The target was a bacterial MPN domain-containing protein, possibly a single domain of it.

Target sequence: MDIRTYGPRERLAGEGSSALSDKELLTLILSPGTQKAPCDQLAGQVLETWGSIRKIPGRRPAELANIAGLGHAKACRILAALELGRRSLDPELTGAPLSTAIDVYERFKALGRDQTESFVAVSVNSRNKLKDWWVIARGWESGVNIMPRQVFQLLTKEGAGRVIFVHNHPSGDPTPSKTDLVFTKRLLAAAKILDIQVLDHVIVSHNDYASIRELPDSGLEFT

Starting minibinder: MPKTYAEVIEFFLELHKKVKSKEDKLKLVDDFLKKLDDPAFKAFISEEFIELLRNHFNRVKKKIQ

In silico complex, binder last:
Amino acid sequence: MDIRTYGPRERLAGEGSSALSDKELLTLILSPGTQKAPCDQLAGQVLETWGSIRKIPGRRPAELANIAGLGHAKACRILAALELGRRSLDPELTGAPLSTAIDVYERFKALGRDQTESFVAVSVNSRNKLKDWWVIARGWESGVNIMPRQVFQLLTKEGAGRVIFVHNHPSGDPTPSKTDLVFTKRLLAAAKILDIQVLDHVIVSHNDYASIRELPDSGLEFT
Amino acid sequence: MPKTYAEVIEFFLELHKKVKSKEDKLKLVDDFLKKLDDPAFKAFISEEFIELLRNHFNRVKKKIQ
Repeated sequence: MDIRTYGPRERLAGEGSSALSDKELLTLILSPGTQKAPCDQLAGQVLETWGSIRKIPGRRPAELANIAGLGHAKACRILAALELGRRSLDPELTGAPLSTAIDVYERFKALGRDQTESFVAVSVNSRNKLKDWWVIARGWESGVNIMPRQVFQLLTKEGAGRVIFVHNHPSGDPTPSKTDLVFTKRLLAAAKILDIQVLDHVIVSHNDYASIRELPDSGLEFT
Repeated sequence: MPKTYAEVIEFFLELHKKVKSKEDKLKLVDDFLKKLDDPAFKAFISEEFIELLRNHFNRVKKKIQ
């Protein structure tokens, strides 16, 4: 194999799309490059500008086209590719409803394998199908480094009216801590004022889960 | 009667609301734990989900104690 021709396209064909980094995937989307800017350099600049591929969907082409060498056409190409990716995972076409805590666990159990605690908000429609989801915080420790204001600023901005909260316990024990319950109570109080339905708060671990809604005598009321 | 994971959880919660003493709550949990070993019940729920239910009821039991 000629080293001059071994790049993201060859890696995708030989190793599959999941083997490629975000930068390598963007490089393929932006191909071919220009004489002024190789497409791997453009891909790197796109990622550096927003820090994460997750921050790019929904932006206007003009925001991306400010990157030197990208231009309007390549900006539209990135946005179109990300939108197709989002649509390919549309719950109405592919996903089962998240109607019970076990459904939530099955959908998000990969989070239970993470070594770092993450706090996630999940938006569902009236049929409990997944609309969207967001990592609100990483390195979270039972509400220590996030405030309800941060959570509900995101939820109101995104138009999320029916929400499930999810986080993981890297320890492998999904039992809610006292701090988890106190934080959940604060979220429920804020949600009630904002007319946002909170359906559950589910804690996932490697091979187990706990639903705060399913625990008796918690003193917490979910919608 | 319950035939799904979710129905087991909801049935337990309904019965739990009707039980007041710590001793009766523990007995209710133990009855459900015992039921998870019943072969007739296992016919409706996968082994993976049975283990999740067992973990759930053990957590509830520990909280009551």

All structures and outcomes here are model predictions, and none was tested by experiment.

Round 1 made the edit K63->M in binder helix 4, where the lysine had hydrogen-bonded to the backbone of target P216. The variant ranked better and became the running best. M63 rested against target loop residue L215, and binder R59 gained a hydrogen bond to target T175. A flexible nonpolar side chain probably suited the neighboring leucine better than a charged one.

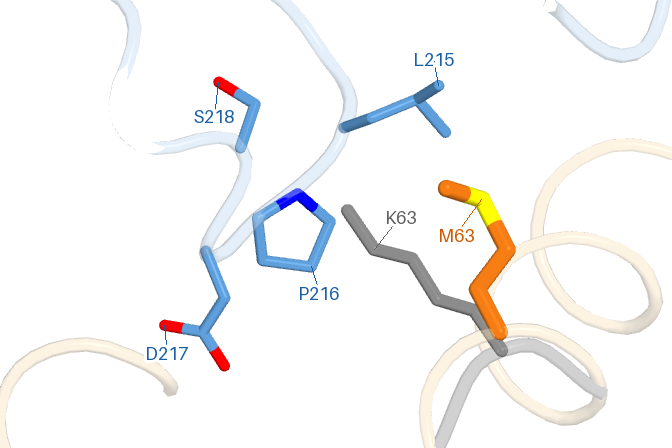
K63->M near target L215, P216 and D217, with the old side chain gray, the new one orange and target residues blue. Here and below, any dashes link polar atoms that lie close in one sampled model; the description keeps to bonds found in a majority of the models.

Round 2 combined I9->N + H56->K, in binder helices 1 and 4. Both original residues had leaned on target E214. The pair was computed to be strongly unfavorable. The binder could not be placed reliably, so no contacts were available to explain the result or separate the edits.

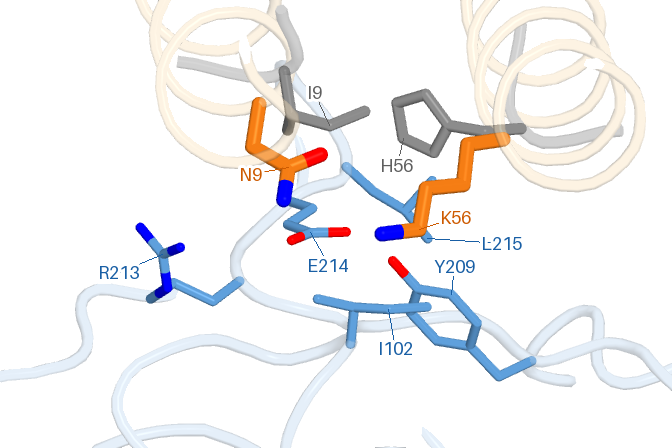
I9->N + H56->K laid onto the earlier design's pose, near target Y209, R213 and E214.

Round 3 tried K25->L + E48->M + H56->Y. K25, in binder helix 2, had formed a salt bridge with target D217, E48 had paired with target K109 while lying near the like-charged target E106, and H56 had contacted target E214. The design ranked far worse. L25 and M48 only grazed the target, while Y56 kept contact with E214 and hydrogen-bonded to its backbone. Losing the salt bridges probably outweighed that gain.

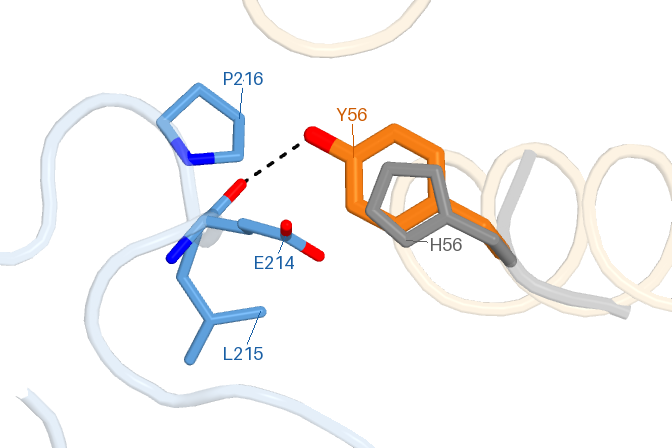
H56->Y beside target E214, L215 and P216.

Round 4 made L13->A in helix 1, where the leucine had lain against target E214 and P216. The edit was expected to reduce affinity. A13 made no lasting contact, binder E10 lost its salt bridge to target R213, and binder F12 came off P216. The leucine's bulk seemed both to cover the target surface and to steady neighboring contacts.

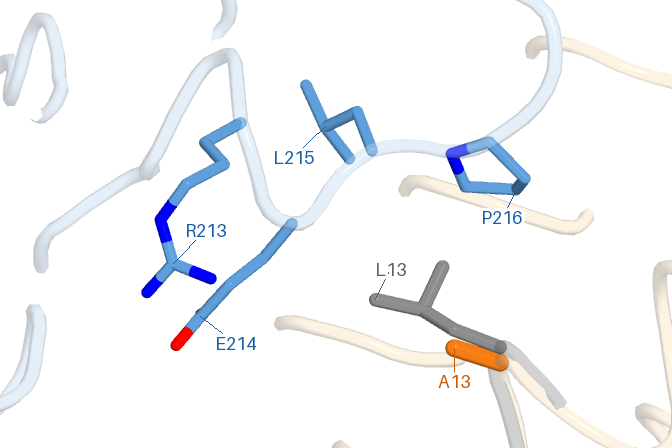
L13->A opposite target R213, E214 and P216.

Round 5 introduced I9->K + E10->Y. The isoleucine had touched target E214, and the glutamate had paired with target R213. This variant ranked worse. K9 formed a salt bridge with E214 and a hydrogen bond with target Y209, but Y10 found no steady partner and binder A6 left target T100. The new polar contacts apparently did not repay the loss of the isoleucine and the original charge pair.

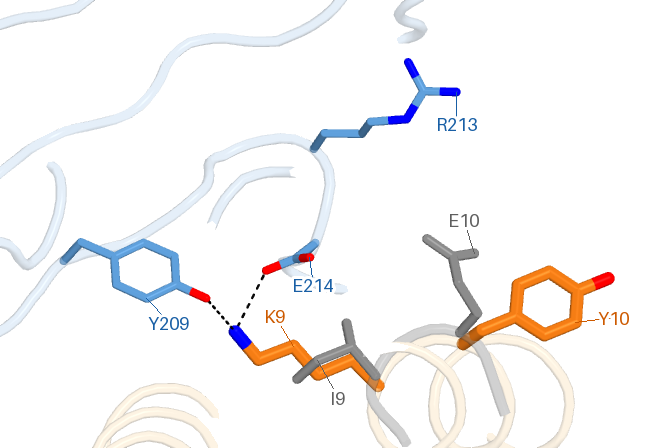
I9->K + E10->Y with target Y209, R213 and E214.

Round 6 applied I9->T + K25->G + F49->W, at positions that had contacted target E214, D217 and I102, respectively. The design was predicted to bind far more weakly. No dependable binding arrangement emerged, leaving the cause unresolved, although glycine could not have kept the salt bridge to D217.

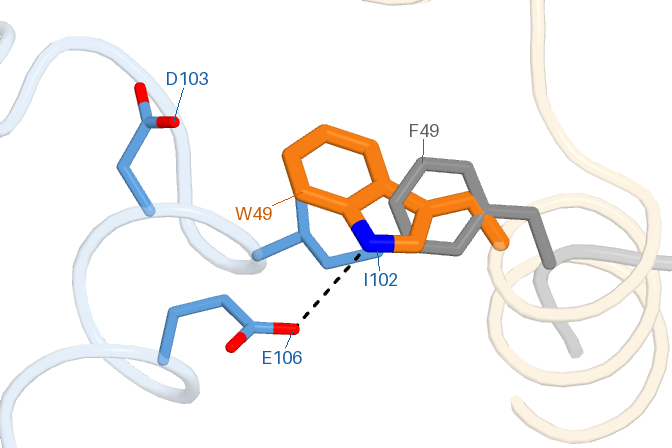
F49->W near target I102, D103 and E106.

Round 7 tested A6->S + K35->L + M63->K. A6 had sat against target T100 and M63 against target L215, while K35 had no regular target partner. The combination was computed to be highly unfavorable. S6 added a hydrogen bond to T100, L35 stayed off the interface, and K63 merely brushed the target loop. Binder R59 also lost its bond to target T175. Undoing round 1 plausibly contributed, though the other edits may have shared the cost.

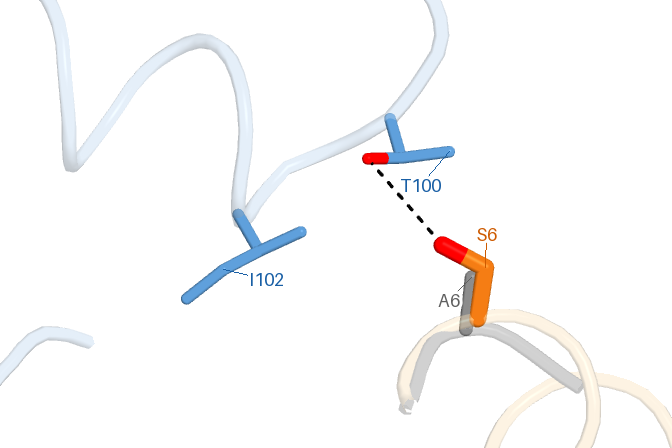
A6->S next to target T100 and I102.

Round 8 made A6->L + F49->W + L52->K. A6 had touched target T100, F49 had met target I102, and L52 had loosely skimmed the patch around target Y105 and Y209. The result ranked far worse. L6 and W49 both contacted I102, and K52 bonded to target D208 and the backbone of target N207. However, binder E10 and E48 lost their salt bridges. Larger side chains around I102 may have nudged the binder out of register.

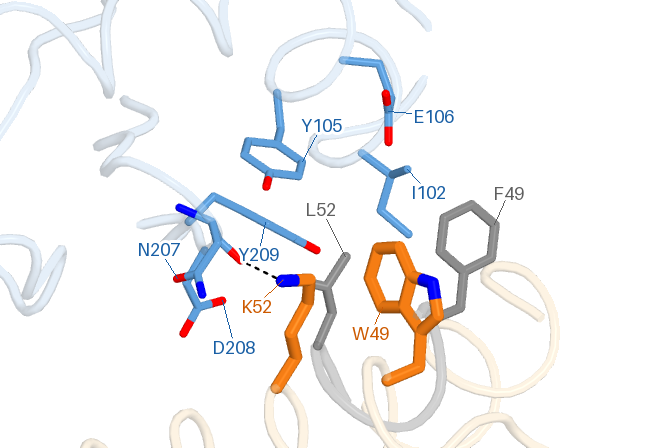
L52->K + F49->W among target I102, Y105, N207 and D208.

Round 9 examined R59->K in helix 4. The arginine had formed a salt bridge with target D208, hydrogen-bonded to target T175 and the backbone of target Y209, and lain across target A210. The edit was expected to reduce affinity sharply. K59 kept the D208 and Y209 bonds and touched target P174, but lost T175 and A210, while binder Y5, A6 and E48 also shed contacts. Charge alone appeared insufficient, probably because arginine's broad, flat tip could span the target's strand and adjacent loop.

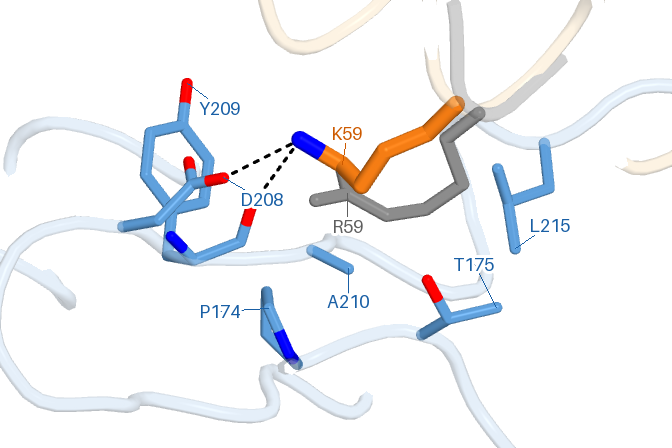
R59->K with target P174, T175, D208, Y209 and A210.

Round 10 made K25->M, replacing the lysine that had paired with target D217. Predicted binding was much weaker. M25 had no stable contact, and binder L13 slipped off target P216. Because methionine is similar in length but uncharged, the result suggested that the salt bridge helped hold this target loop against the binder.

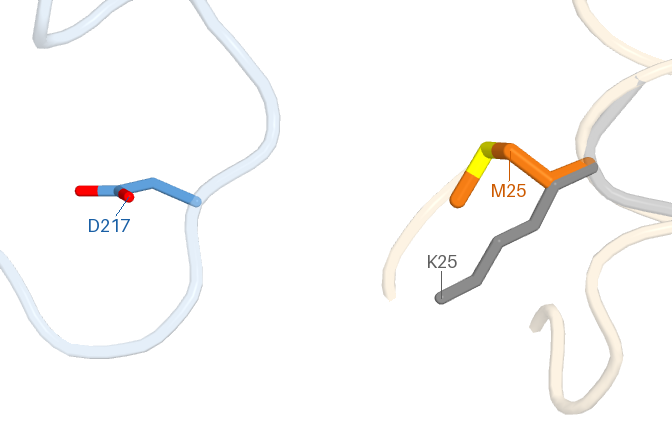
K25->M facing target D217.

Round 11 tried R59->E, at the arginine linking target T175, D208, Y209 and A210. The variant ranked far below the running best. Its position on the target was too uncertain to read contacts from, but a glutamate would likely repel D208 and could not donate the arginine's hydrogen bonds.

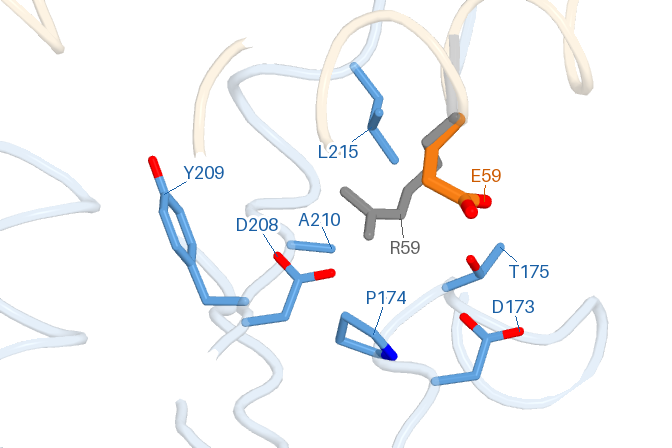
R59->E laid onto the earlier design's pose, near target D173, T175 and D208.

Round 12 paired Y5->H + F11->M in helix 1. Y5 had contacted target I102 and hydrogen-bonded to target Y209, whereas F11 had no consistent target contact. The pair was computed to be favorable and joined M63 in the running best. H5 preserved the tyrosine's interactions, M11 remained off the interface, and binder L52 settled onto target I102, Y105 and Y209. The smaller ring may have allowed a closer fit, though an internal adjustment from M11 was also possible.

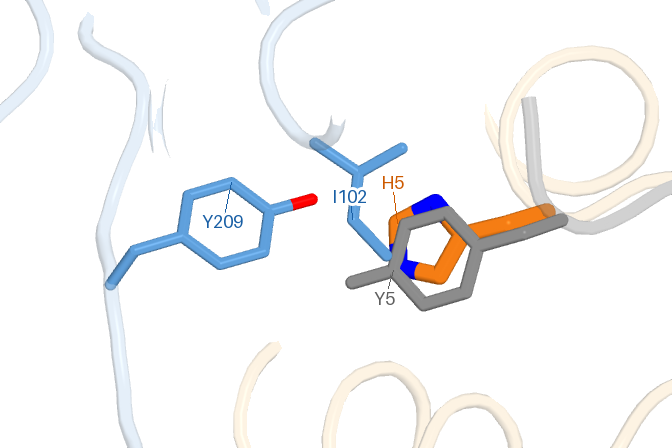
Y5->H beside target I102 and Y209.

Round 13 introduced E10->A + H56->F. E10 had formed the salt bridge to target R213, and H56 had rested on target E214. The design was predicted to bind more weakly. A10 lost touch with the target, F56 hardly reached E214, and binder F12 left target P216. Removing polar groups opposite this charged target helix was a likely cause, but neither edit was isolated.

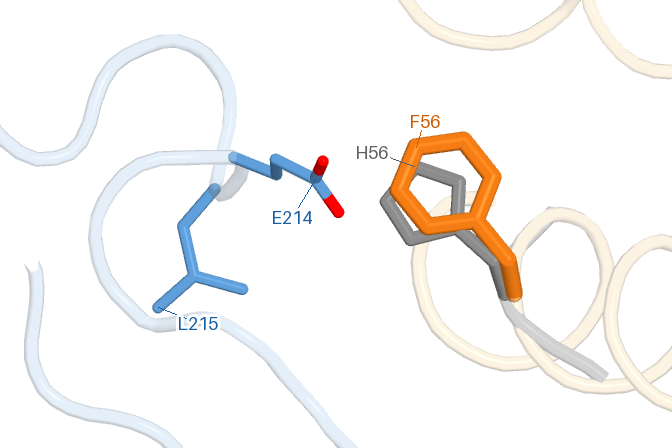
H56->F near target E214 and L215.

Round 14 changed helix 4 with F49->V + L52->S + R59->K. F49 had covered target I102 and E106, L52 had met target I102, Y105 and Y209, and R59 had spanned target T175 and the strand around D208. The set ranked far worse. Neither V49 nor S52 held a contact, and K59 retained only the bonds to D208 and Y209. The shorter side chains probably uncovered the hydrophobic patch, although R59->K had been very costly even alone.

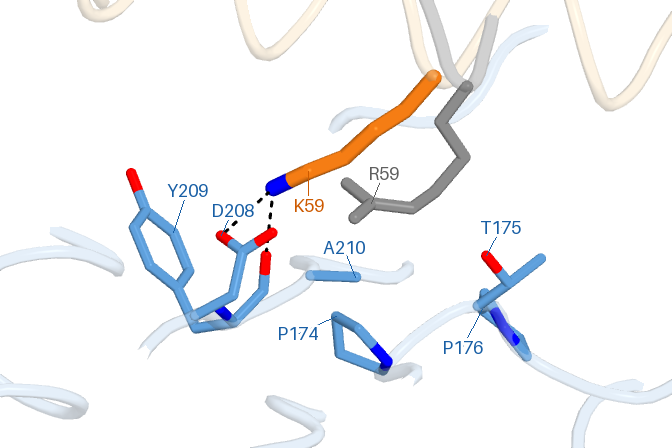
R59->K near target T175, D208, Y209 and A210.

Round 15 made I9->R, where the isoleucine had lain against target E214. The edit was computed to be strongly unfavorable. R9 gained a salt bridge to E214 and a hydrogen bond to target Y209, but binder L52 lost target I102 and Y105, and binder E48 lost target K109. As in round 5, a long charged residue here seemed to gain local bonds at the expense of the wider fit.

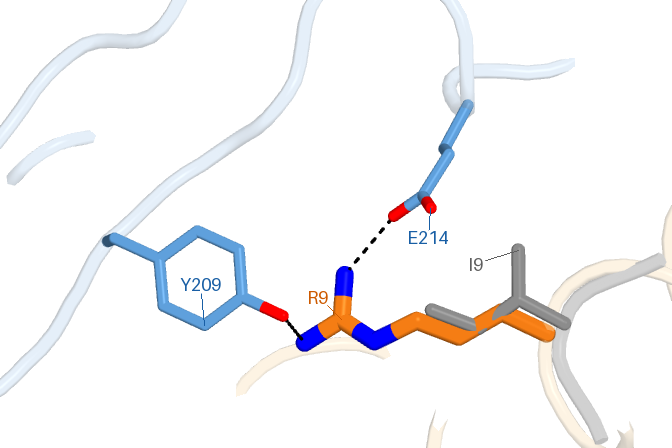
I9->R with target Y209 and E214.

Round 16 combined H16->Y + F49->Y + L53->G. H16 had touched target P216, F49 had contacted target I102 and E106, and L53 had no steady target partner. The edits were expected to enhance affinity and were carried forward. Both tyrosines kept the earlier contacts and added hydrogen bonds, Y16 to target D217 and Y49 to E106. G53 made no lasting contact, binder R59 reached target L215, and binder L52 traded I102 for target D208. Hydroxyls meeting acidic side chains offered a plausible explanation, but no edit could be credited individually.

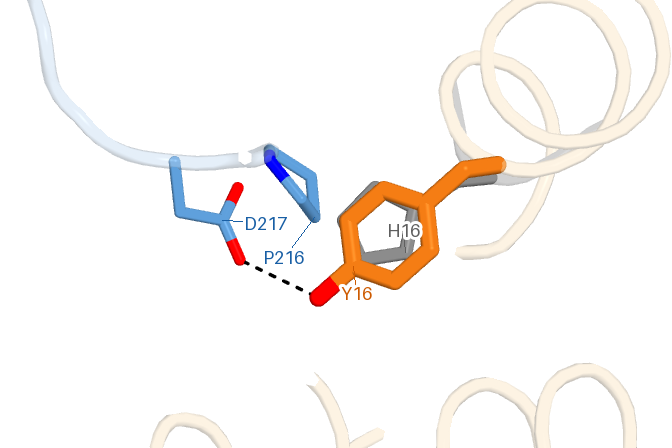
H16->Y beside target P216 and D217.

The best design overall came from round 16 and carried Y5->H + F11->M + H16->Y + F49->Y + L53->G + K63->M. It ranked far better than the start, and its interface was predicted with confidence.

Final sequence: MPKTHAEVIEMFLELYKKVKSKEDKLKLVDDFLKKLDDPAFKAFISEEYIELGRNHFNRVKKMIQ

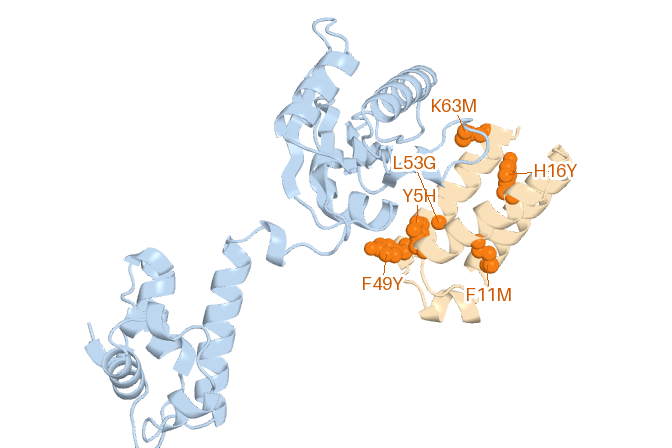
The final complex, with the target pale blue, the binder pale orange and side chains that differ from the start as orange spheres.

The predictions favored a binder anchored by arginine at position 59, spanning target T175, D208 and Y209, and by lysine at 25, paired with target D217. They preferred nonpolar side chains along target E214 to P216, namely isoleucine at 9, leucine at 13 and methionine at 63. Evidence from combined edits was less direct. It supported histidine at 5 and leucine at 52 on the patch formed by target I102, Y105 and Y209, tyrosines at 16 and 49 reaching acidic target residues, and keeping binder E10 and H56 opposite target R213 and E214.

The predictions disfavored replacing binder R59, even with lysine, removing the charge at 25, shortening 13, or putting polar or charged residues at 9. They also gave little reward for new hydrogen bonds or salt bridges that came at the cost of established packing and charge pairs.